Designing a small helical binder for a Myxococcales DUF547 protein

This site on a DUF547 domain-containing protein from a Myxococcales bacterium posed a problem of mixed chemistry. Aromatic and aliphatic side chains, which favor burial, lay among charged and polar groups, which need either water or a hydrogen-bond partner.

Target sequence: MDGKAFDHSLLTEVYRQVVDDKGTVDYAALKNKPDTLNRYLGHIAAVSPKNAPHRFRRMDDRLAYYLNAYNAFVLASVRDQCPIENVDEEYIGGGFFWRISFLMGGQPITLTGLQSERIRPVMQRNPSVHFALVGGAKGHAGLPKQAYQGARLKEQLAALEKRIVANPRFVEKRDRVLILSQIFQWYRSDFVDPKQWVGRLLPDTIEGVDLVSYSPFDWSLNGRCP

Starting binder, 86 residues: MFYDRDEDELPSLKNIRGALDWLGVLLESIEAAGEMGGEEFIESMFKSMKEALEEHEDDPEVEEVRELFDKEYSLFKRLKKIFNSR

Structure prediction before any mutation:
Amino acid sequence: MDGKAFDHSLLTEVYRQVVDDKGTVDYAALKNKPDTLNRYLGHIAAVSPKNAPHRFRRMDDRLAYYLNAYNAFVLASVRDQCPIENVDEEYIGGGFFWRISFLMGGQPITLTGLQSERIRPVMQRNPSVHFALVGGAKGHAGLPKQAYQGARLKEQLAALEKRIVANPRFVEKRDRVLILSQIFQWYRSDFVDPKQWVGRLLPDTIEGVDLVSYSPFDWSLNGRCP
Amino acid sequence: MFYDRDEDELPSLKNIRGALDWLGVLLESIEAAGEMGGEEFIESMFKSMKEALEEHEDDPEVEEVRELFDKEYSLFKRLKKIFNSR
């Protein structure tokens, strides 16, 4: 359908209700008022770029949908597993990411499947996408204040990049060493040169850097259960 | 409900393949970085997928997925040996 973009406003409403200014998620609130997220999940289950391609004519429309779906699936999954202290607690061996199937456009998909089969083909060589995928851990970036939108995706990802390089958990210089989040290590093939990626945003910071090191990923839950 | 929460349900070969595709990217990146990262998580993930693959022994498509598993697990073991010997 030409003209009717997929509506992500329900997810923005969820973020406003449960995500604080530090990116901490109130999963108790999400459990107490599940209807908004559940309705959004219902929209994802019914409509996707595969079964309604006319609603996602731009690459950015498809990418925004998949990023939002990923983050919505994570929110719902953590909400329903609470109380947990990390996402690997009940589904050991990464099962949180590869055992749980979500309905997307009438078809089942896991978080790893969504990442490899849907997101990777449309990420347009933009590795900041990896920071947009918030898998329920403190080591992930904070959720945005508004759901991603195709028409504003480039602006929203640019804002995310600025948040990432400003946060010592992700980028910190200590003497001549640039200490980076393990996310940069895990997706180095997409970043190509993480030091130069950081340097585009913070050229003074990489001046004189001799070594890039990677900090351990914090798997603890990015919020509070009831 | 819009997703399946039954942790006892056998993961499909498609789900295992998707996880292996994701792991392939991580292992390639770890190799390029020259430093092991997330070893315990990756090891646990391979162990869990191996158990799931064993439940698919009668599926004629399992061999392609098992070959991918073996290739990636071999790479992981070699990287572990190289980086942990330092």

The binder met the target mainly through an N-terminal loop and two helices. All structures and outcomes here came from computational prediction, with nothing measured in a lab. Each candidate was made from the working design, the best so far, and compared with it. Residues belong to the binder unless marked as the target's.

The first candidate combined K14R and W22Y in helix 1. K14 only grazed target P108 and E117, while W22 lay against target T112 and Q115 and hydrogen-bonded to target Q115 and Y187. The model estimated that the pair greatly diminished binding. No reliable pose emerged. Tyrosine may have failed to reproduce the indole's packing and bonding geometry, though K14R could have contributed.

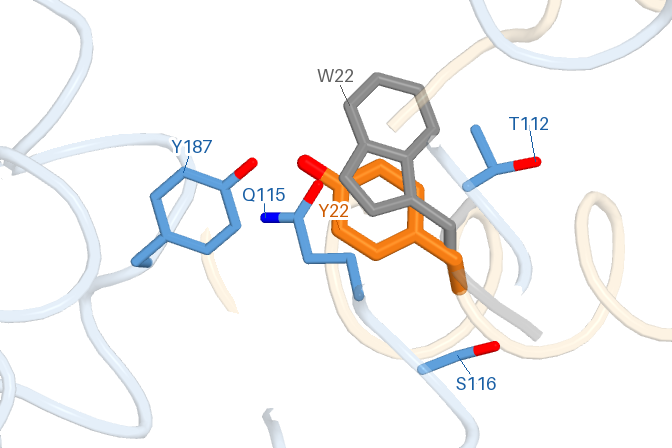
W22Y beside target T112, Q115 and Y187, with the old side chain gray, the new one orange and target residues blue. Dashes in these pictures mark polar contacts in a single prediction; some don't hold up in repeat predictions, and the text doesn't count them.

Next came I16T and E35K. I16 brushed target W98, and the backbone of loop residue E35 hydrogen-bonded to target Q185. Predicted binding was far worse than that of the working design, and the model could not place the binder confidently. Threonine might have weakened helix 1, or the charge reversal might have been unwelcome near target R188.

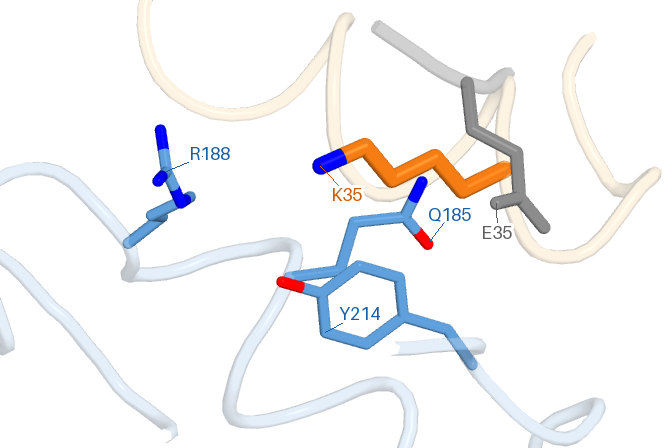
E35K with target Q185, R188 and Y214.

M45T and S48Y changed helix 2, where M45 rested on target G93 and W98 and S48 hydrogen-bonded to target R99. Introducing them was expected to lower binding sharply. The pose became uncertain. Plausibly threonine was too short to cover the tryptophan, or tyrosine too large for the serine's space.

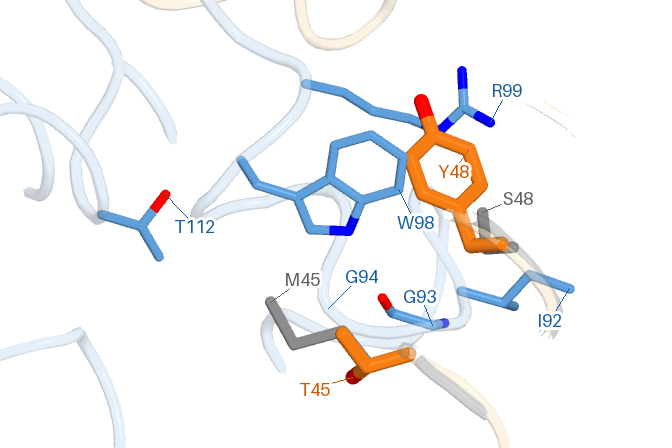
S48Y and M45T with target G93, W98 and R99.

R5N replaced an N-terminal loop arginine that lay against target D80 and hydrogen-bonded to that residue's backbone and, through its own backbone, to target Y91. The model estimated that this boosted binding, and it became the working design. N5 made no lasting contact and E7 left target Y91, but D4 gained packing on target S101 and P108, and A52 on target W98. Releasing the arginine perhaps let the binder settle better elsewhere.

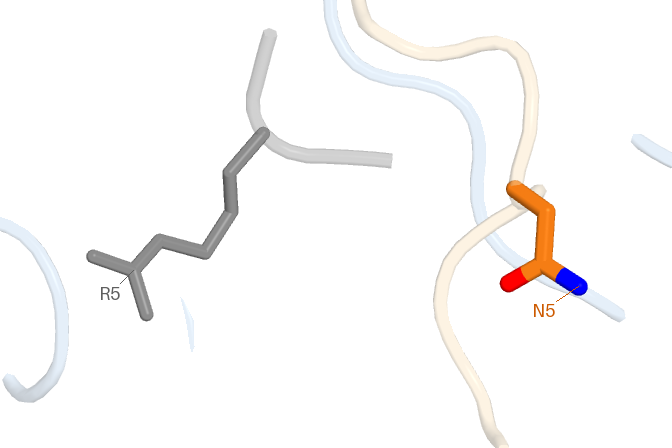
R5N, with no target residue near enough to draw.

Another candidate paired Y3Q with A52M. Y3 hydrogen-bonded to target D80 and the backbone of target A76, and packed against target D80, I100 and F102. A52, in helix 2, touched target W98. Computed binding fell far below that of the working design, with no trustworthy pose. Losing the ring was a likely cause, although methionine could also have crowded the tryptophan.

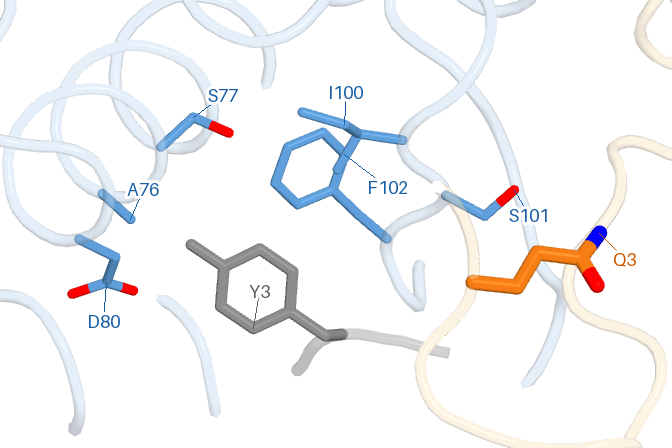
Y3Q with target A76, D80, I100 and F102.

Y3K then changed that same tyrosine alone. Introducing it was predicted to lower binding greatly. The binder took a different pose, with K3 making no consistent contact. Lysine could in principle pair with target D80, but both substitutes tried here suggested that a polar tip was insufficient without the ring.

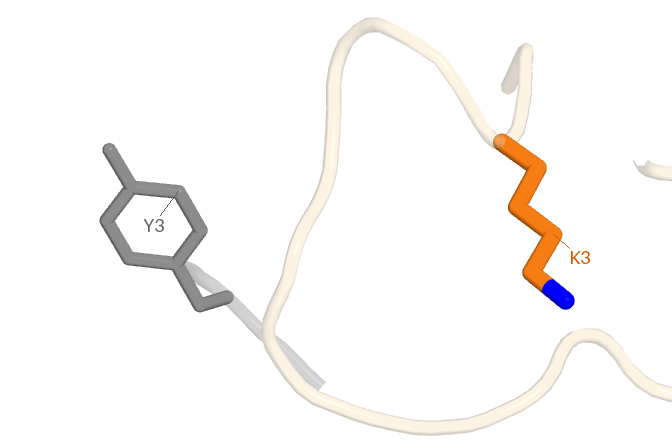
R-group view of Y3K, with no target residue close enough to show.

L26H replaced a helix 1 leucine that sat on target W186 and Y187. The model estimated that it diminished binding. H26 touched the same two rings, so the list of partners did not explain the drop. Burying a more polar side chain there probably carried a cost.

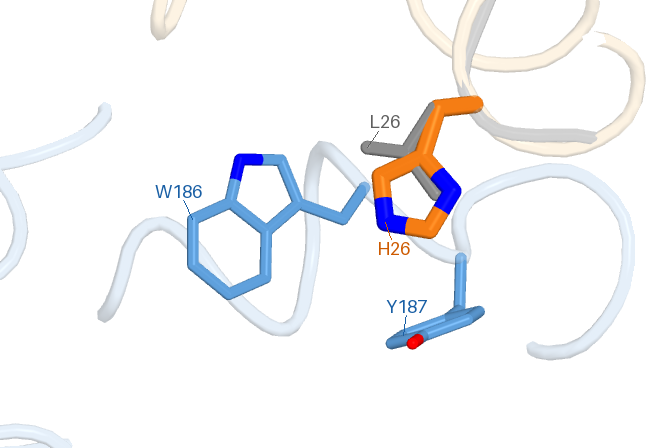
L26H with target W186 and Y187.

G38I altered the loop between the helices, where glycine lightly touched target Q182 and W186. Modelled binding was far weaker than the working design's, and no dependable pose was found. Glycine allows backbone angles and close approaches that a branched side chain cannot, and this turn may have needed them.

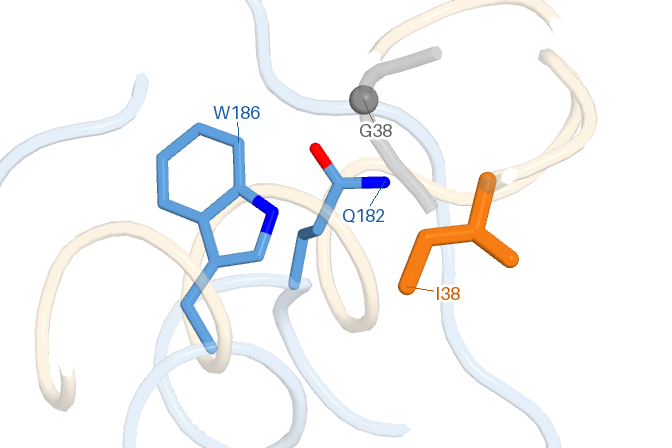
G38I with target Q182 and W186.

F2L and E7F both fell in the N-terminal loop. F2 packed against target N38, L41 and A76 and shared a backbone hydrogen bond with target L103, while E7 had no stable partner. Introducing the pair was expected to lower binding steeply. The pose shifted, L2 lay on target I100 instead, and F7 found no partner. The packing gained earlier by D4 and A52 disappeared. Leucine may have been too small to hold the loop in place.

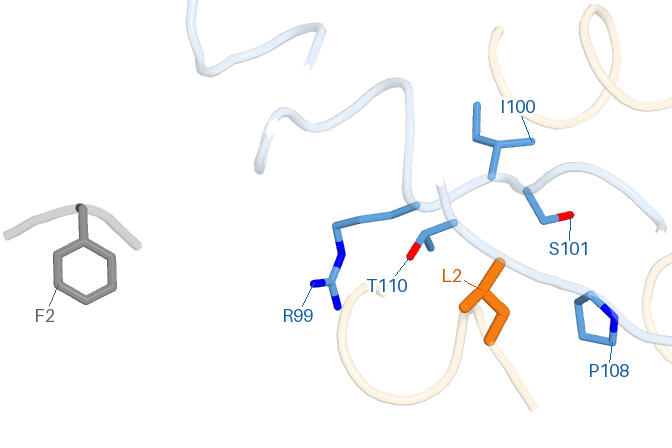
F2L with target R99, I100, S101, P108 and T110.

F2K changed that phenylalanine again, alongside K14E at the lysine that skimmed target P108 and E117. The model estimated that binding was greatly diminished. K2 only brushed target S101, F102 and L103, and E14 had no regular contact. Y3 lost its bond to target A76, and D4 left target P108. Both F2 candidates pointed to the ring as an anchor, though neither tested it alone.

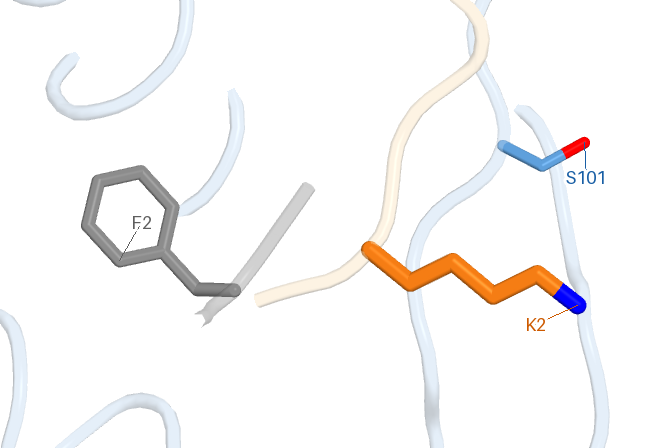
F2K with target S101.

D4V came with A32L. D4 shared a backbone hydrogen bond with target S101 and packed against target S101 and P108, while A32, in helix 1, scarcely reached target R188. Predicted binding was better than the working design's, so both replacements were carried forward. V4 kept its contacts and added target F102 and L103. L32 reached target S189, and A33 gained target Y214. Valine favors extended backbones and likely suited this hydrophobic strand, but the credit could not be divided between the two.

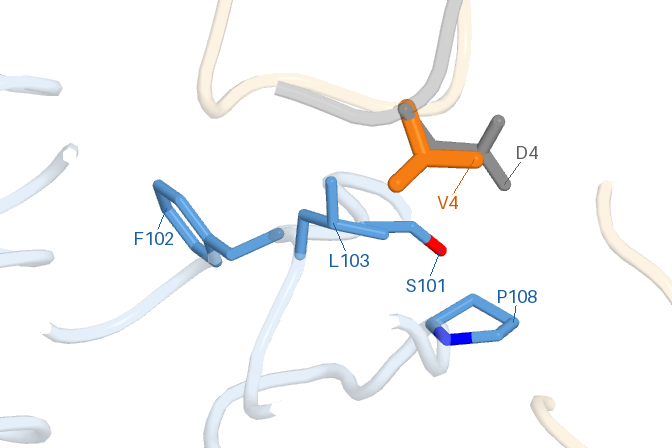
D4V with target S101, F102, L103 and P108.

N15W and S44L replaced one polar residue in each helix. N15 hydrogen-bonded to target S101 and touched target T110, and S44 bonded to the backbone of target G93. Introducing them was predicted to lower binding severely. The binder adopted another pose, in which neither new residue held a contact. Bulky groups probably fitted poorly where short ones had made close hydrogen bonds.

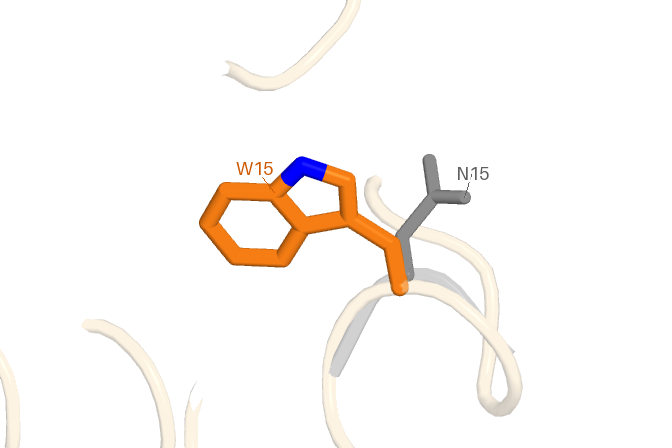
N15W, with no target residue within drawing range.

N15Q lengthened the same asparagine, the partner of target S101 and T110, by one methylene. The model estimated that this diminished binding. The pose again changed, and Q15 had no persistent contact. Since the amide was retained, reach seemed to matter here, which also fitted the tryptophan result.

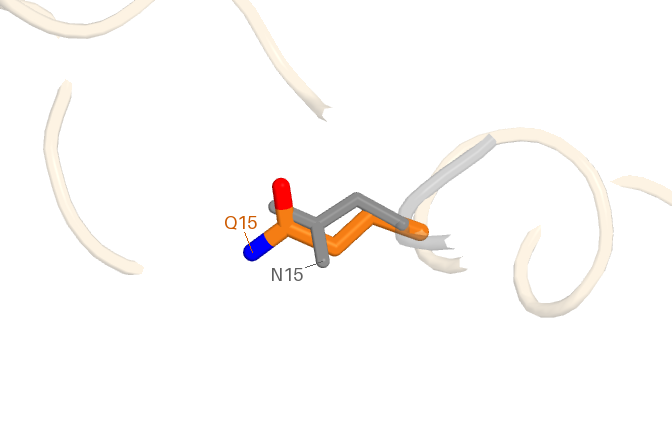
N15Q, with no target residue nearby to draw.

M45Y put a ring in place of the methionine lying on target G93 and W98. Computed binding was worse than the working design's. Y45 kept both partners and added target G94, yet W22, I30 and G37 all lost contact with target W186. The rigid ring may have nudged the binder off that tryptophan. Together with the threonine candidate, this hinted that methionine's length and flexibility suited the spot.

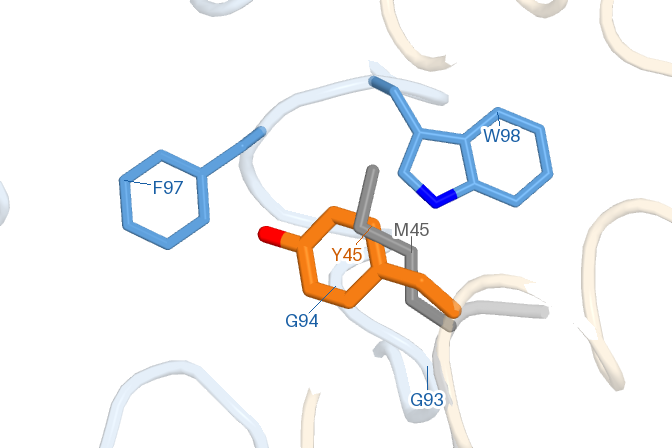
M45Y with target G93, G94, F97 and W98.

L32Q was combined with G37N. L32 rested on target S189, and the backbone of loop residue G37 hydrogen-bonded to target W186. Introducing the pair was expected to lower binding greatly. Q32 still touched target S189, while N37 traded its bond for packing on target Q185, to which E35 gained a hydrogen bond. W22 and S29 lost packing on target W186, L26 left target Y187, and D21 came near the like-charged target E117. A reshaped turn may have displaced helix 1, though G37N was not tested alone.

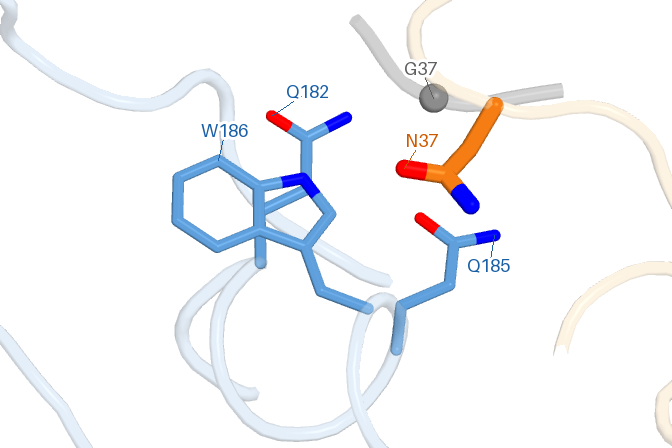
G37N with target Q182, Q185 and W186.

L26I swapped the leucine on target W186 and Y187 for its isomer. The model estimated that this boosted binding, and it was kept. I26 held both partners, the backbones of M36 and G38 gained hydrogen bonds to target Q185 and Q182 respectively, and I42 reached target W186. Unlike histidine, isoleucine kept the position nonpolar, and its shape perhaps let the neighboring loop sit closer.

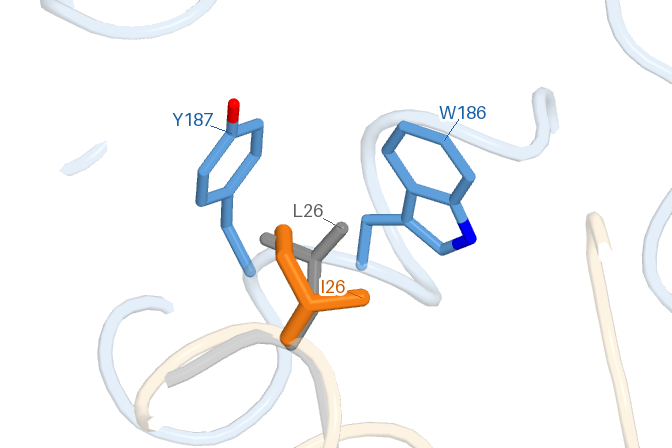
L26I with target W186 and Y187.

The best design overall carried D4V, R5N, L26I and A32L. Its predicted binding was far better than the starting binder's, with a confidently modelled interface.

Final sequence: MFYVNDEDELPSLKNIRGALDWLGVILESIELAGEMGGEEFIESMFKSMKEALEEHEDDPEVEEVRELFDKEYSLFKRLKKIFNSR

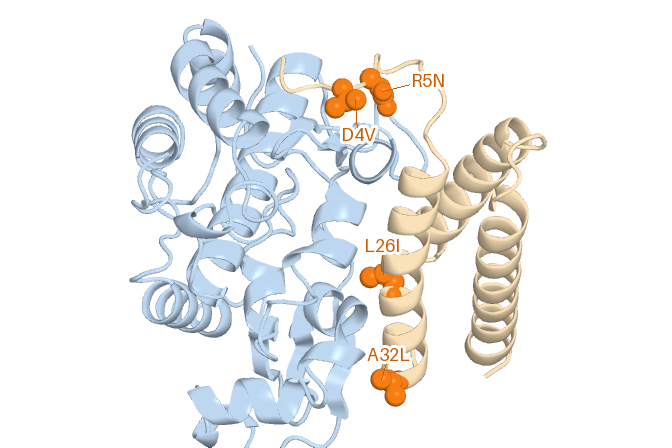
The whole final complex, with the target pale blue, the binder pale orange and side chains that differ from the start as orange spheres.

The predictions favored an N-terminal loop with aromatic rings at positions 2 and 3, followed by valine against the target's S101 to L103 strand. Position 5 did better with asparagine than with arginine. In helix 1 they favored a short amide at 15 for target S101, tryptophan at 22 for target Q115 and Y187, and an aliphatic residue at 26, preferably isoleucine, on target W186 and Y187. Glycines at 37 and 38 and a flexible methionine at 45, over target W98, completed the pattern. The support for positions 2, 4, 22 and 37, and for leucine at 32, came only from paired replacements.

The predictions argued against removing those rings, lengthening N15, making position 26 polar, or adding bulk at the glycines or M45. They also disfavored candidates that gained a local contact while loosening the binder's hold on target W186.